The binder covered a mostly helical patch of the 50S ribosomal protein L17 from Pseudobdellovibrionaceae, where hydrophobic side chains lay among lysines and an arginine, next to a short polar loop. All structures and binding effects described here were computed rather than measured, and may be mistaken.

Target sequence: MSSHKKLTKRFSRRNGPKKMLIKGLLVNLINNESIVTTKSKAFEIKRHFDKSITLAKKNDLNSLRILIARLSNKDAAIKLVKDIAPKFQTRNGGYTSVVKMPNRQGDNSPMALIKII

Starting binder sequence: DEYYEEEEEDEALINELEALAARGNGGGITEILIAIVEAPDEASPEMLEAIDRADELYKEAKDESGMDPGELFIELFREAYAEVKAEAEAEEQ

Folding the sequences together gives this model.
């Protein structure tokens, strides 16, 4: 018998508040059009932002309601549909830039600037 | 000022949506959707149902219709609102 139970390392990235943290950073990006955060969070936010823009471009009530629910923030969803998404109507992807920043001095974390193009 | 408050609130929202649709330029639909999501909680059940019906029809028709999107939405809404009101009156009997 060659099978034995391998304990794959449990992914521990599900720390209870992680979904809320990413949501809050995404709202900050929408409101301020740029943020500085860790490199890994910047790329995760970029993925979610691209999906949100694609949804906002549909321009119907169902899509707007889905955006409000995902962001847990009506004002951010409205800004996305009214002010941001129109700039990208003819573009498919590439809505943000991510630029490496110097590592944070205290803990040497890799940092990035993410901004809406 | 003997009007019922629900009816006055529905009329105010309807007038706003119609004014937004009449602005044209293809941009009215976005403002209509924003006005709907910002509407106060006092909207009647008939208004809320009519809006939902209009959006379902709008999603299916918007890419195939030659109408301005805002005009399309308001036409669908008017029809849905009349239907919902008639249904509510029939249920009272």
């Amino acid at each position: 018998m060659s099978s034995h139970k391998k304990l794959t390392k449990r992914f521990s990235r599900r720390n209870g508040p992680k979904k809320m943290l990413i949501k809050g950073l995404l709202v900050n990006l929408i409101n301020n059009e740029s943020i500085v955060t860790t490199k890994s969070k910047a790329f995760e936010i970029k993925r979610h932002f691209d999906k949100s823009i694609t949804l906002a471009k549909k321009n119907d009530l169902n899509s707007l309601r889905i955006l409000i629910a995902r962001l847990s923030n009506k004002d951010a969803a409205i800004k996305l549909v009214k002010d941001i998404a129109p700039k990208f109507q003819t573009r498919n992807g590439g809505y943000t830039s991510v630029v490496k920043m110097p590592n944070r001095q205290g803990d040497n974390s890799p940092m990035a600037l993410i901004k809406i193009i | 000022d003997e009007y019922y408050e629900e009816e006055e609130e529905d009329e105010a929202l309807i007038n706003e949506l119609e004014a937004l649709a009449a602005r044209g330029n293809g941009g009215g639909i976005t403002e209509i959707l924003i006005a709907i999501v910002e509407a106060p909680d006092e909207a009647s059940p008939e208004m809320l149902e009519a809006i939902d019906r209009a959006d379902e029809l709008y999603k299916e028709a918007k890419d195939e219709s030659g109408m301005d999107p805002g005009e399309l939405f308001i036409e669908l809404f008017r029809e849905a609102y009349a239907e919902v009101k008639a249904e509510a009156e029939a249920e009272e009997q």

The binder's second helix lay against target L61, L64, I68 and I78, while its third helix reached target R65 and the stretch from K58 to N62. Each step swapped residues in the template, the best design so far, and was judged against it.

## Step 1: I29V, I34M and K62M

According to the model, I29V, I34M and K62M together likely weakened binding greatly. Binder I29 had only grazed target N59, but I34 had rested on target I78 and K82. Binder K62 had formed a salt bridge with target D60 and a hydrogen bond to the backbone of target K58, neither of which a methionine side chain could supply. The variant could not be placed reliably on the target, so its contacts were unknown, and the template stayed.

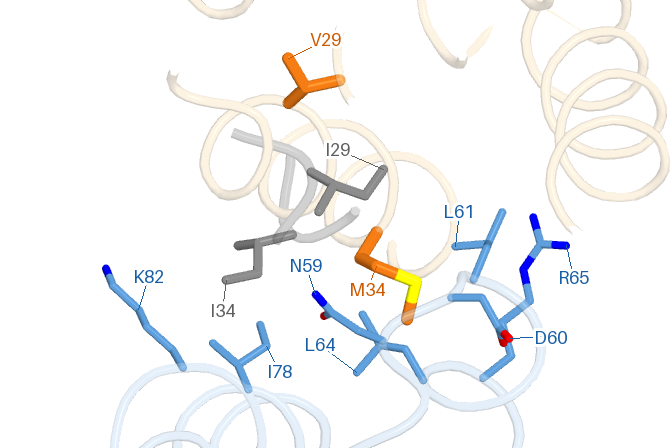
I34M and I29V laid onto the template's pose near target N59, I78 and K82, with old side chains gray, new ones orange and target residues blue. These views use one predicted model apiece and draw its polar contacts as dashes; the text follows the consensus of the predictions, so the two can differ.

## Step 2: L33F, I36M and Y58N

With L33F, I36M and Y58N, the predicted affinity sank far below the template's. Binder L33 had nestled against target N59, D60 and L61, with I36 also on L61 and Y58 on D60. Reshaping this cover all at once may have spoiled the fit, but no dependable complex emerged to show how, and the swaps were dropped.

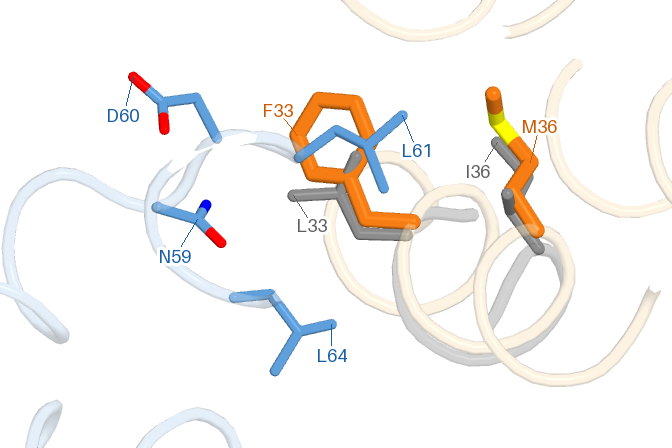
L33F and I36M beside target N59, D60, L61 and L64.

## Step 3: I34R, D55Y and K62Y

The predicted effect of I34R, D55Y and K62Y was strongly unfavorable. Arginine brought a positive charge to a position that had touched target I78 and K82. The tyrosines replaced binder D55, which had hydrogen-bonded to the backbone of target L61 and N62, and binder K62, the partner of target D60. Any of these could have mattered in a variant whose pose was uncertain, and none was kept.

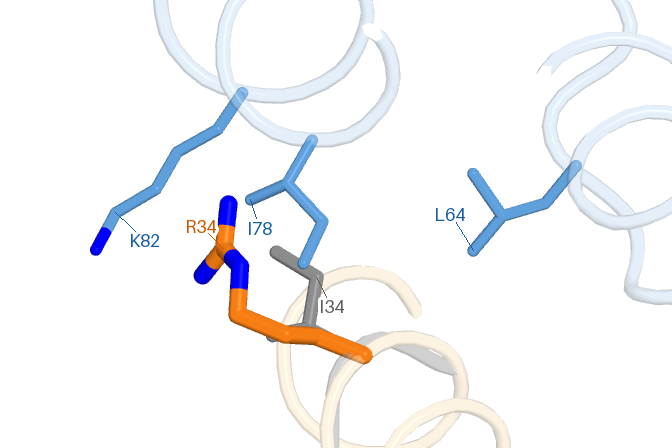
I34R laid onto the template's pose near target L64, I78 and K82.

## Step 4: E31D, I51Y and D55T

For the variant carrying E31D, I51Y and D55T, modelled binding deteriorated sharply. Binder E31 had merely brushed target K82, as I51 had target L61 and R65. Threonine may have been unable to reproduce the backbone hydrogen bonds of binder D55, or the bulky tyrosine may have crowded the interface. No trustworthy pose was available to decide, and the template stood.

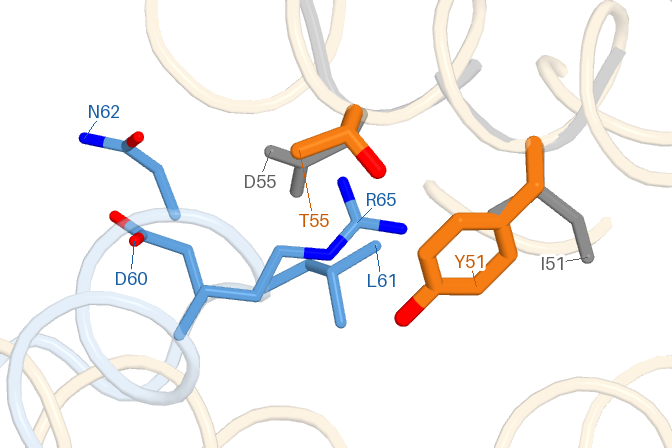
D55T and I51Y laid onto the template's pose near target D60, L61, N62 and R65.

## Step 5: L33F, D52G and D55T

Making L33F, D52G and D55T was expected to compromise binding severely. Besides repeating two earlier swaps, this set removed the salt bridge from binder D52 to target R65 and put glycine, which tends to loosen helices, into the third helix. The model found no convincing placement, and the set was discarded with no single cause established.

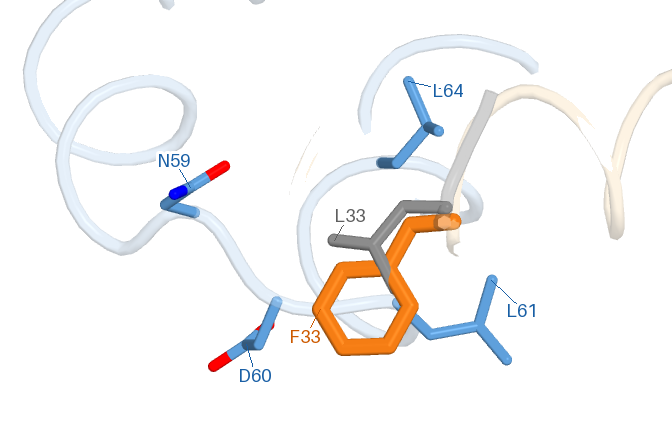
L33F beside target N59, D60, L61 and L64.

## Step 6: E31P, I34M and I36L

By the model's account, E31P, I34M and I36L likely diminished binding a great deal. Binder positions 34 and 36, which had met target I78, K82 and L61, stayed hydrophobic but changed shape. Proline, lacking a backbone NH, may also have distorted the helix that carried them. The binding mode was left unresolved, and the swaps went no further.

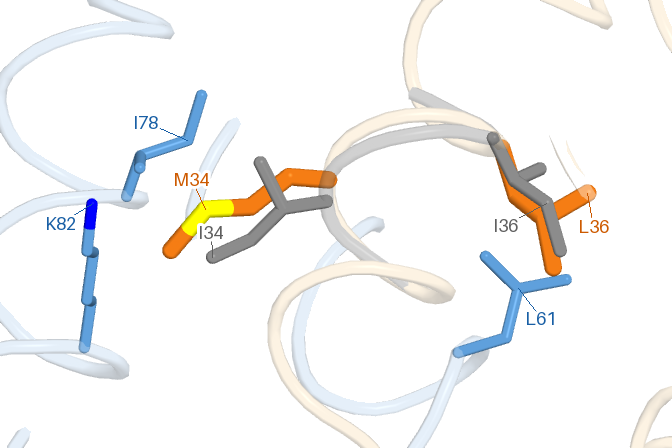
I34M and I36L near target L61, I78 and K82.

## Step 7: V37L, E38D and K62L

The computed affinity of the V37L, E38D and K62L variant fell well short of the template's. Binder V37 had sat against target L64 and I68, its backbone hydrogen-bonded to target K74, and binder E38 had leaned on target I78. The swaps enlarged the first, shortened the second and removed the charge facing target D60. With no credible pose, their effects could not be separated, and the template remained.

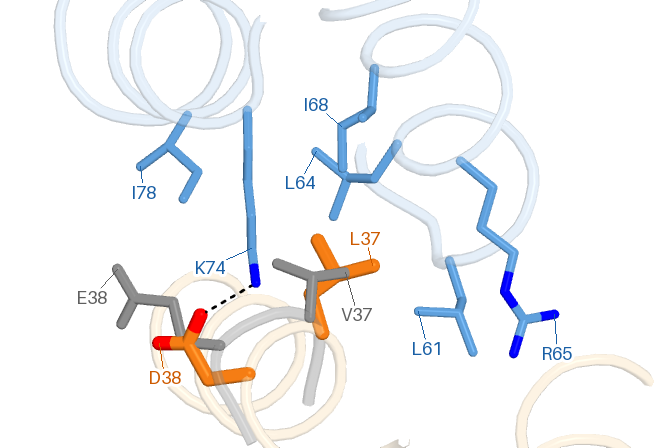
V37L and E38D among target L61, L64, R65, I68, K74 and I78.

## Step 8: L33H

The computed effect of L33H alone was unfavorable. Histidine still touched target D60 and L61 but gave up N59. Binder D55 and K62 also lost their hydrogen bonds to the backbone of target L61 and K58, respectively, and binder K59 left target D60. The flat, polar ring seemed to seat less well than leucine and to unsettle the neighboring helix's contacts, so leucine stayed.

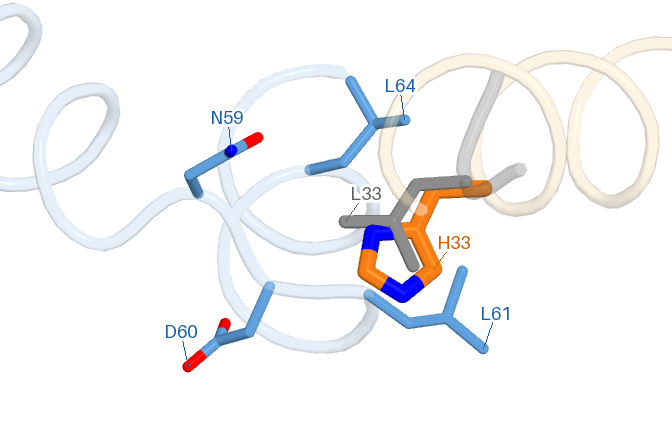
L33H beside target N59, D60, L61 and L64.

## Step 9: V37E

With V37E, predicted binding to the target worsened drastically. The swap put a longer, charged side chain where valine had met target L64 and I68. No reliable complex was obtained, but the cost of burying a carboxylate against hydrophobic residues offered a plausible reason. Valine was retained.

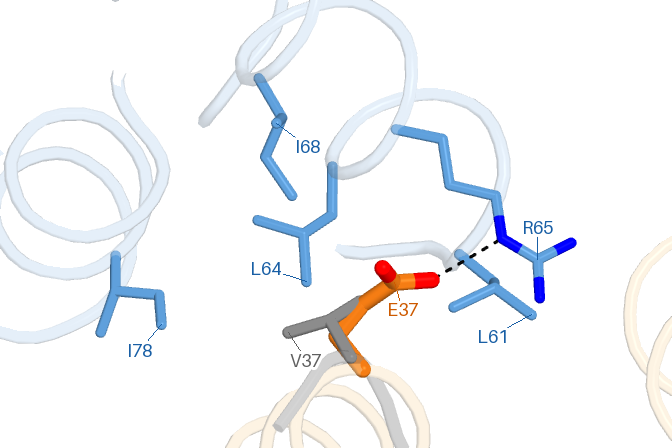
V37E facing target L61, L64, R65, I68 and I78.

## Step 10: K62R

Introducing K62R was predicted to improve binding. Arginine preserved the salt bridge with target D60 and the hydrogen bond to the backbone of target K58, and it also lay snugly against D60. Its broad guanidinium group presumably served both partners while covering more of the loop than lysine had. This variant became the template.

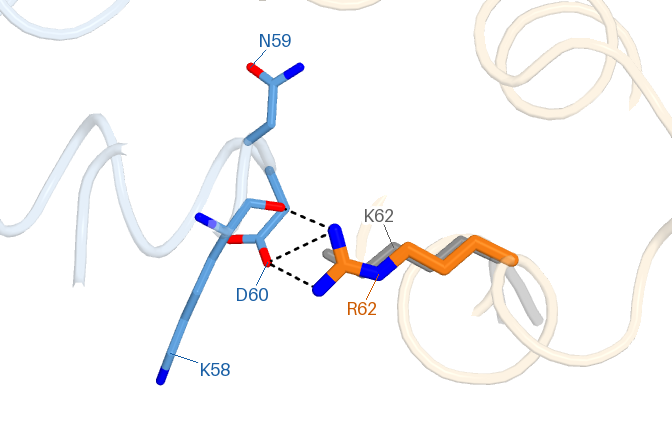
K62R beside target K58, N59 and D60.

## Step 11: I29M

From what the model indicated, I29M likely had no appreciable effect on binding. Methionine skimmed target N59 just as isoleucine had, suggesting that this peripheral position contributed little with either residue. The template kept I29.

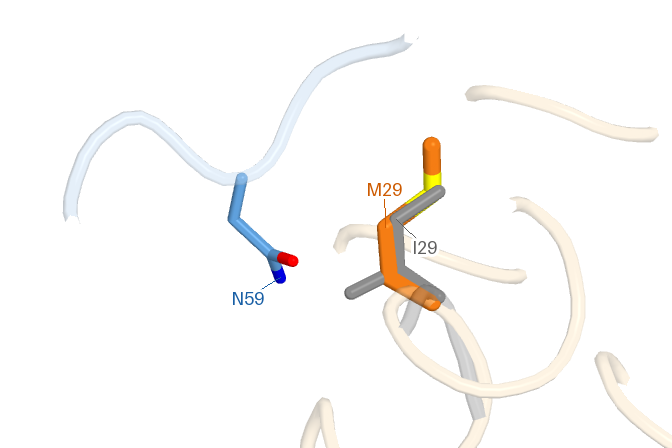
I29M near target N59.

## Step 12: Y58V, K59R and R62K

The predicted affinity of the Y58V, K59R and R62K variant dropped below the template's. Binder R59 touched target D60 as lysine had, but the small valine lost the tyrosine's contact with it. The restored K62 held no lasting contact, although it had in the starting design, so the tyrosine may have helped to organize this corner. The set was not adopted.

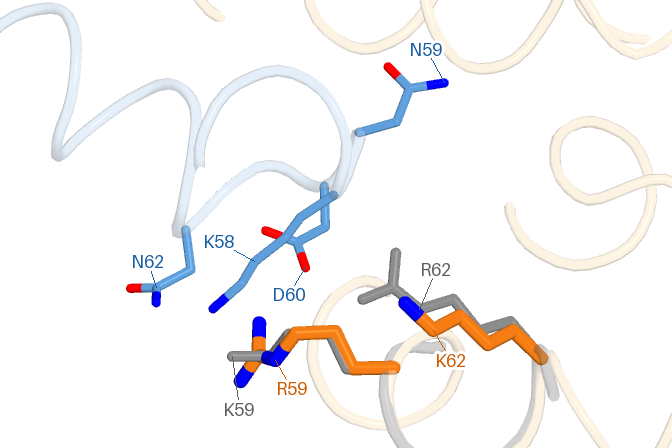
K59R and R62K near target K58, N59, D60 and N62.

## Step 13: L33R

The modelled effect of L33R was highly unfavorable. Although target D60 offered a possible salt bridge nearby, the variant had no well-defined pose. As with histidine, a polar side chain seemed a poor substitute for leucine's close fit against target L61 and the adjoining loop. The template was unchanged.

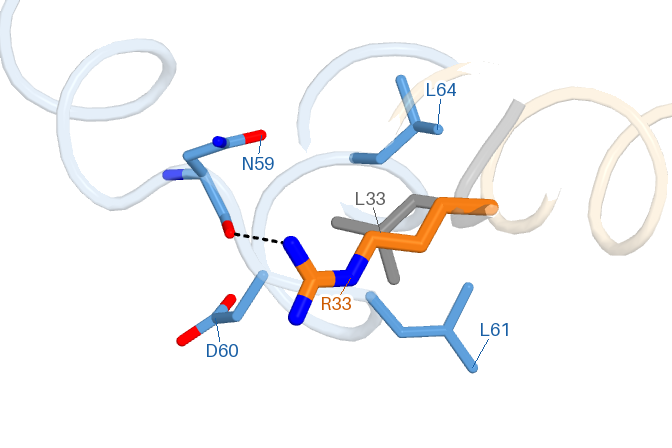
L33R beside target N59, D60, L61 and L64.

## Step 14: G27T, P40E and K59R

For the variant with G27T, P40E and K59R, computed binding improved. Binder P40 had made no lasting contact, whereas E40 formed a salt bridge with target R65. Binder R59 touched target N62 as well as D60, and position 27 stayed off the interface. The new charge pair was an attractive explanation, but replacing glycine and proline might also have steadied the helix, and no swap was tested alone. All three entered the template.

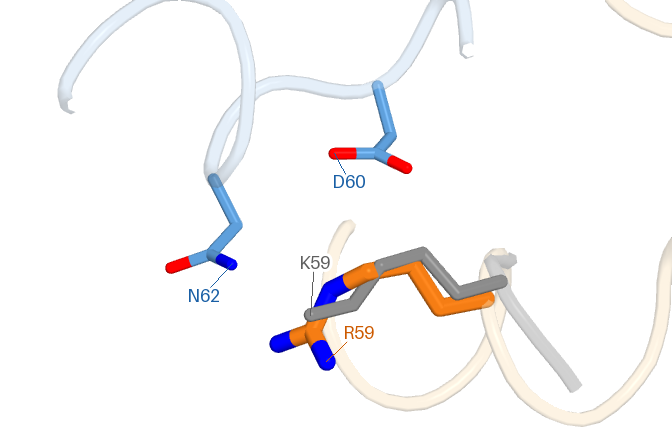
K59R beside target D60 and N62.

## Step 15: D1S, A43L and I74F

Adding D1S, A43L and I74F was expected to strengthen binding. None of these binder positions, two in loops and one in the fourth helix, engaged the target steadily before or after, so the contacts did not explain the gain. All three were carried forward.

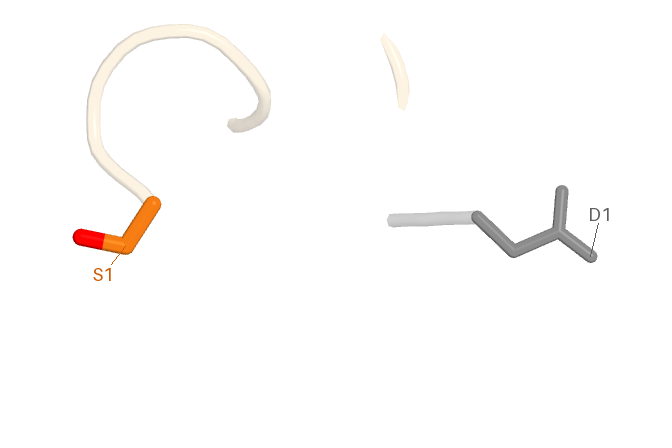
D1S with the old binder laid onto the new pose and no target residue close enough to be drawn.

## Step 16: L33A, E40W and R62A

In the model, L33A, E40W and R62A likely reduced binding. Binder A33 reached only target L61, W40 rested on target R65 without a salt bridge, and A62 let go of target K58 and D60. Binder V37 and D55 lost their hydrogen bonds to target K74 and L61, respectively. Fresh packing of binder I29, V37 and D55 on target D60, K74 and N62, in that order, apparently did not compensate, nor did relief of the like-charge approach between binder D55 and target D60. The swaps were rejected.

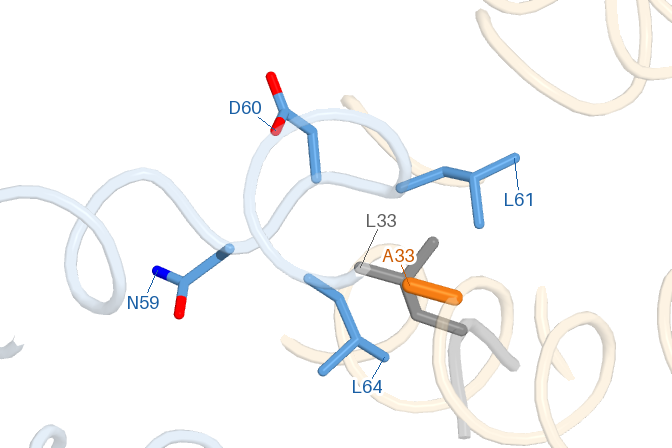
L33A beside target N59, D60, L61 and L64.

## The final design and the target's preferences

The best design overall came from step 15 and carried D1S, G27T, P40E, A43L, K59R, K62R and I74F. It was predicted to bind far better than the starting design, with a confidently modelled interface.

Final binder sequence: SEYYEEEEEDEALINELEALAARGNGTGITEILIAIVEAEDELSPEMLEAIDRADELYREARDESGMDPGELFFELFREAYAEVKAEAEAEEQ

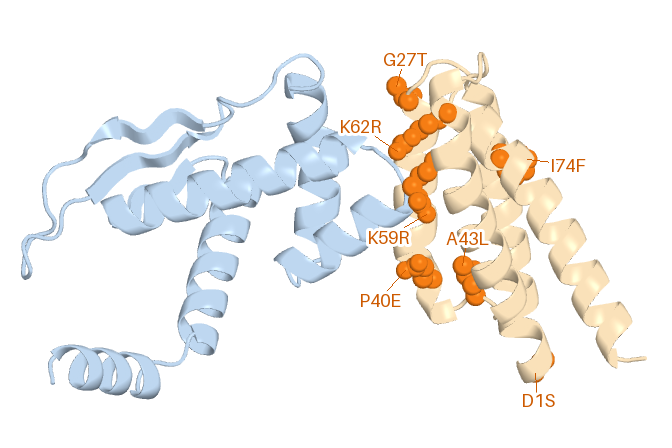
The whole final complex, with the target pale blue, the binder pale orange and side chains that differ from the start as orange spheres.

The predictions favored an aliphatic center, with binder L33 and I36 on target L61, V37 on target L64 and I68, and I34 on target I78 and K82. Single swaps supported leucine at 33 and valine at 37 most directly. Binder T30, hydrogen-bonded to target N59 and touching V81, was never varied.

Around this center, they favored arginine at binder position 62 for target D60 and the K58 backbone. On evidence from combined swaps only, they also favored Y58 and R59 over target D60, D55 at the backbone of target L61 and N62, and acidic residues at 40 and 52 facing target R65. They argued against polar or charged side chains at binder positions 33 and 37 and, less certainly, against replacing D55 or removing the positive charge at 62.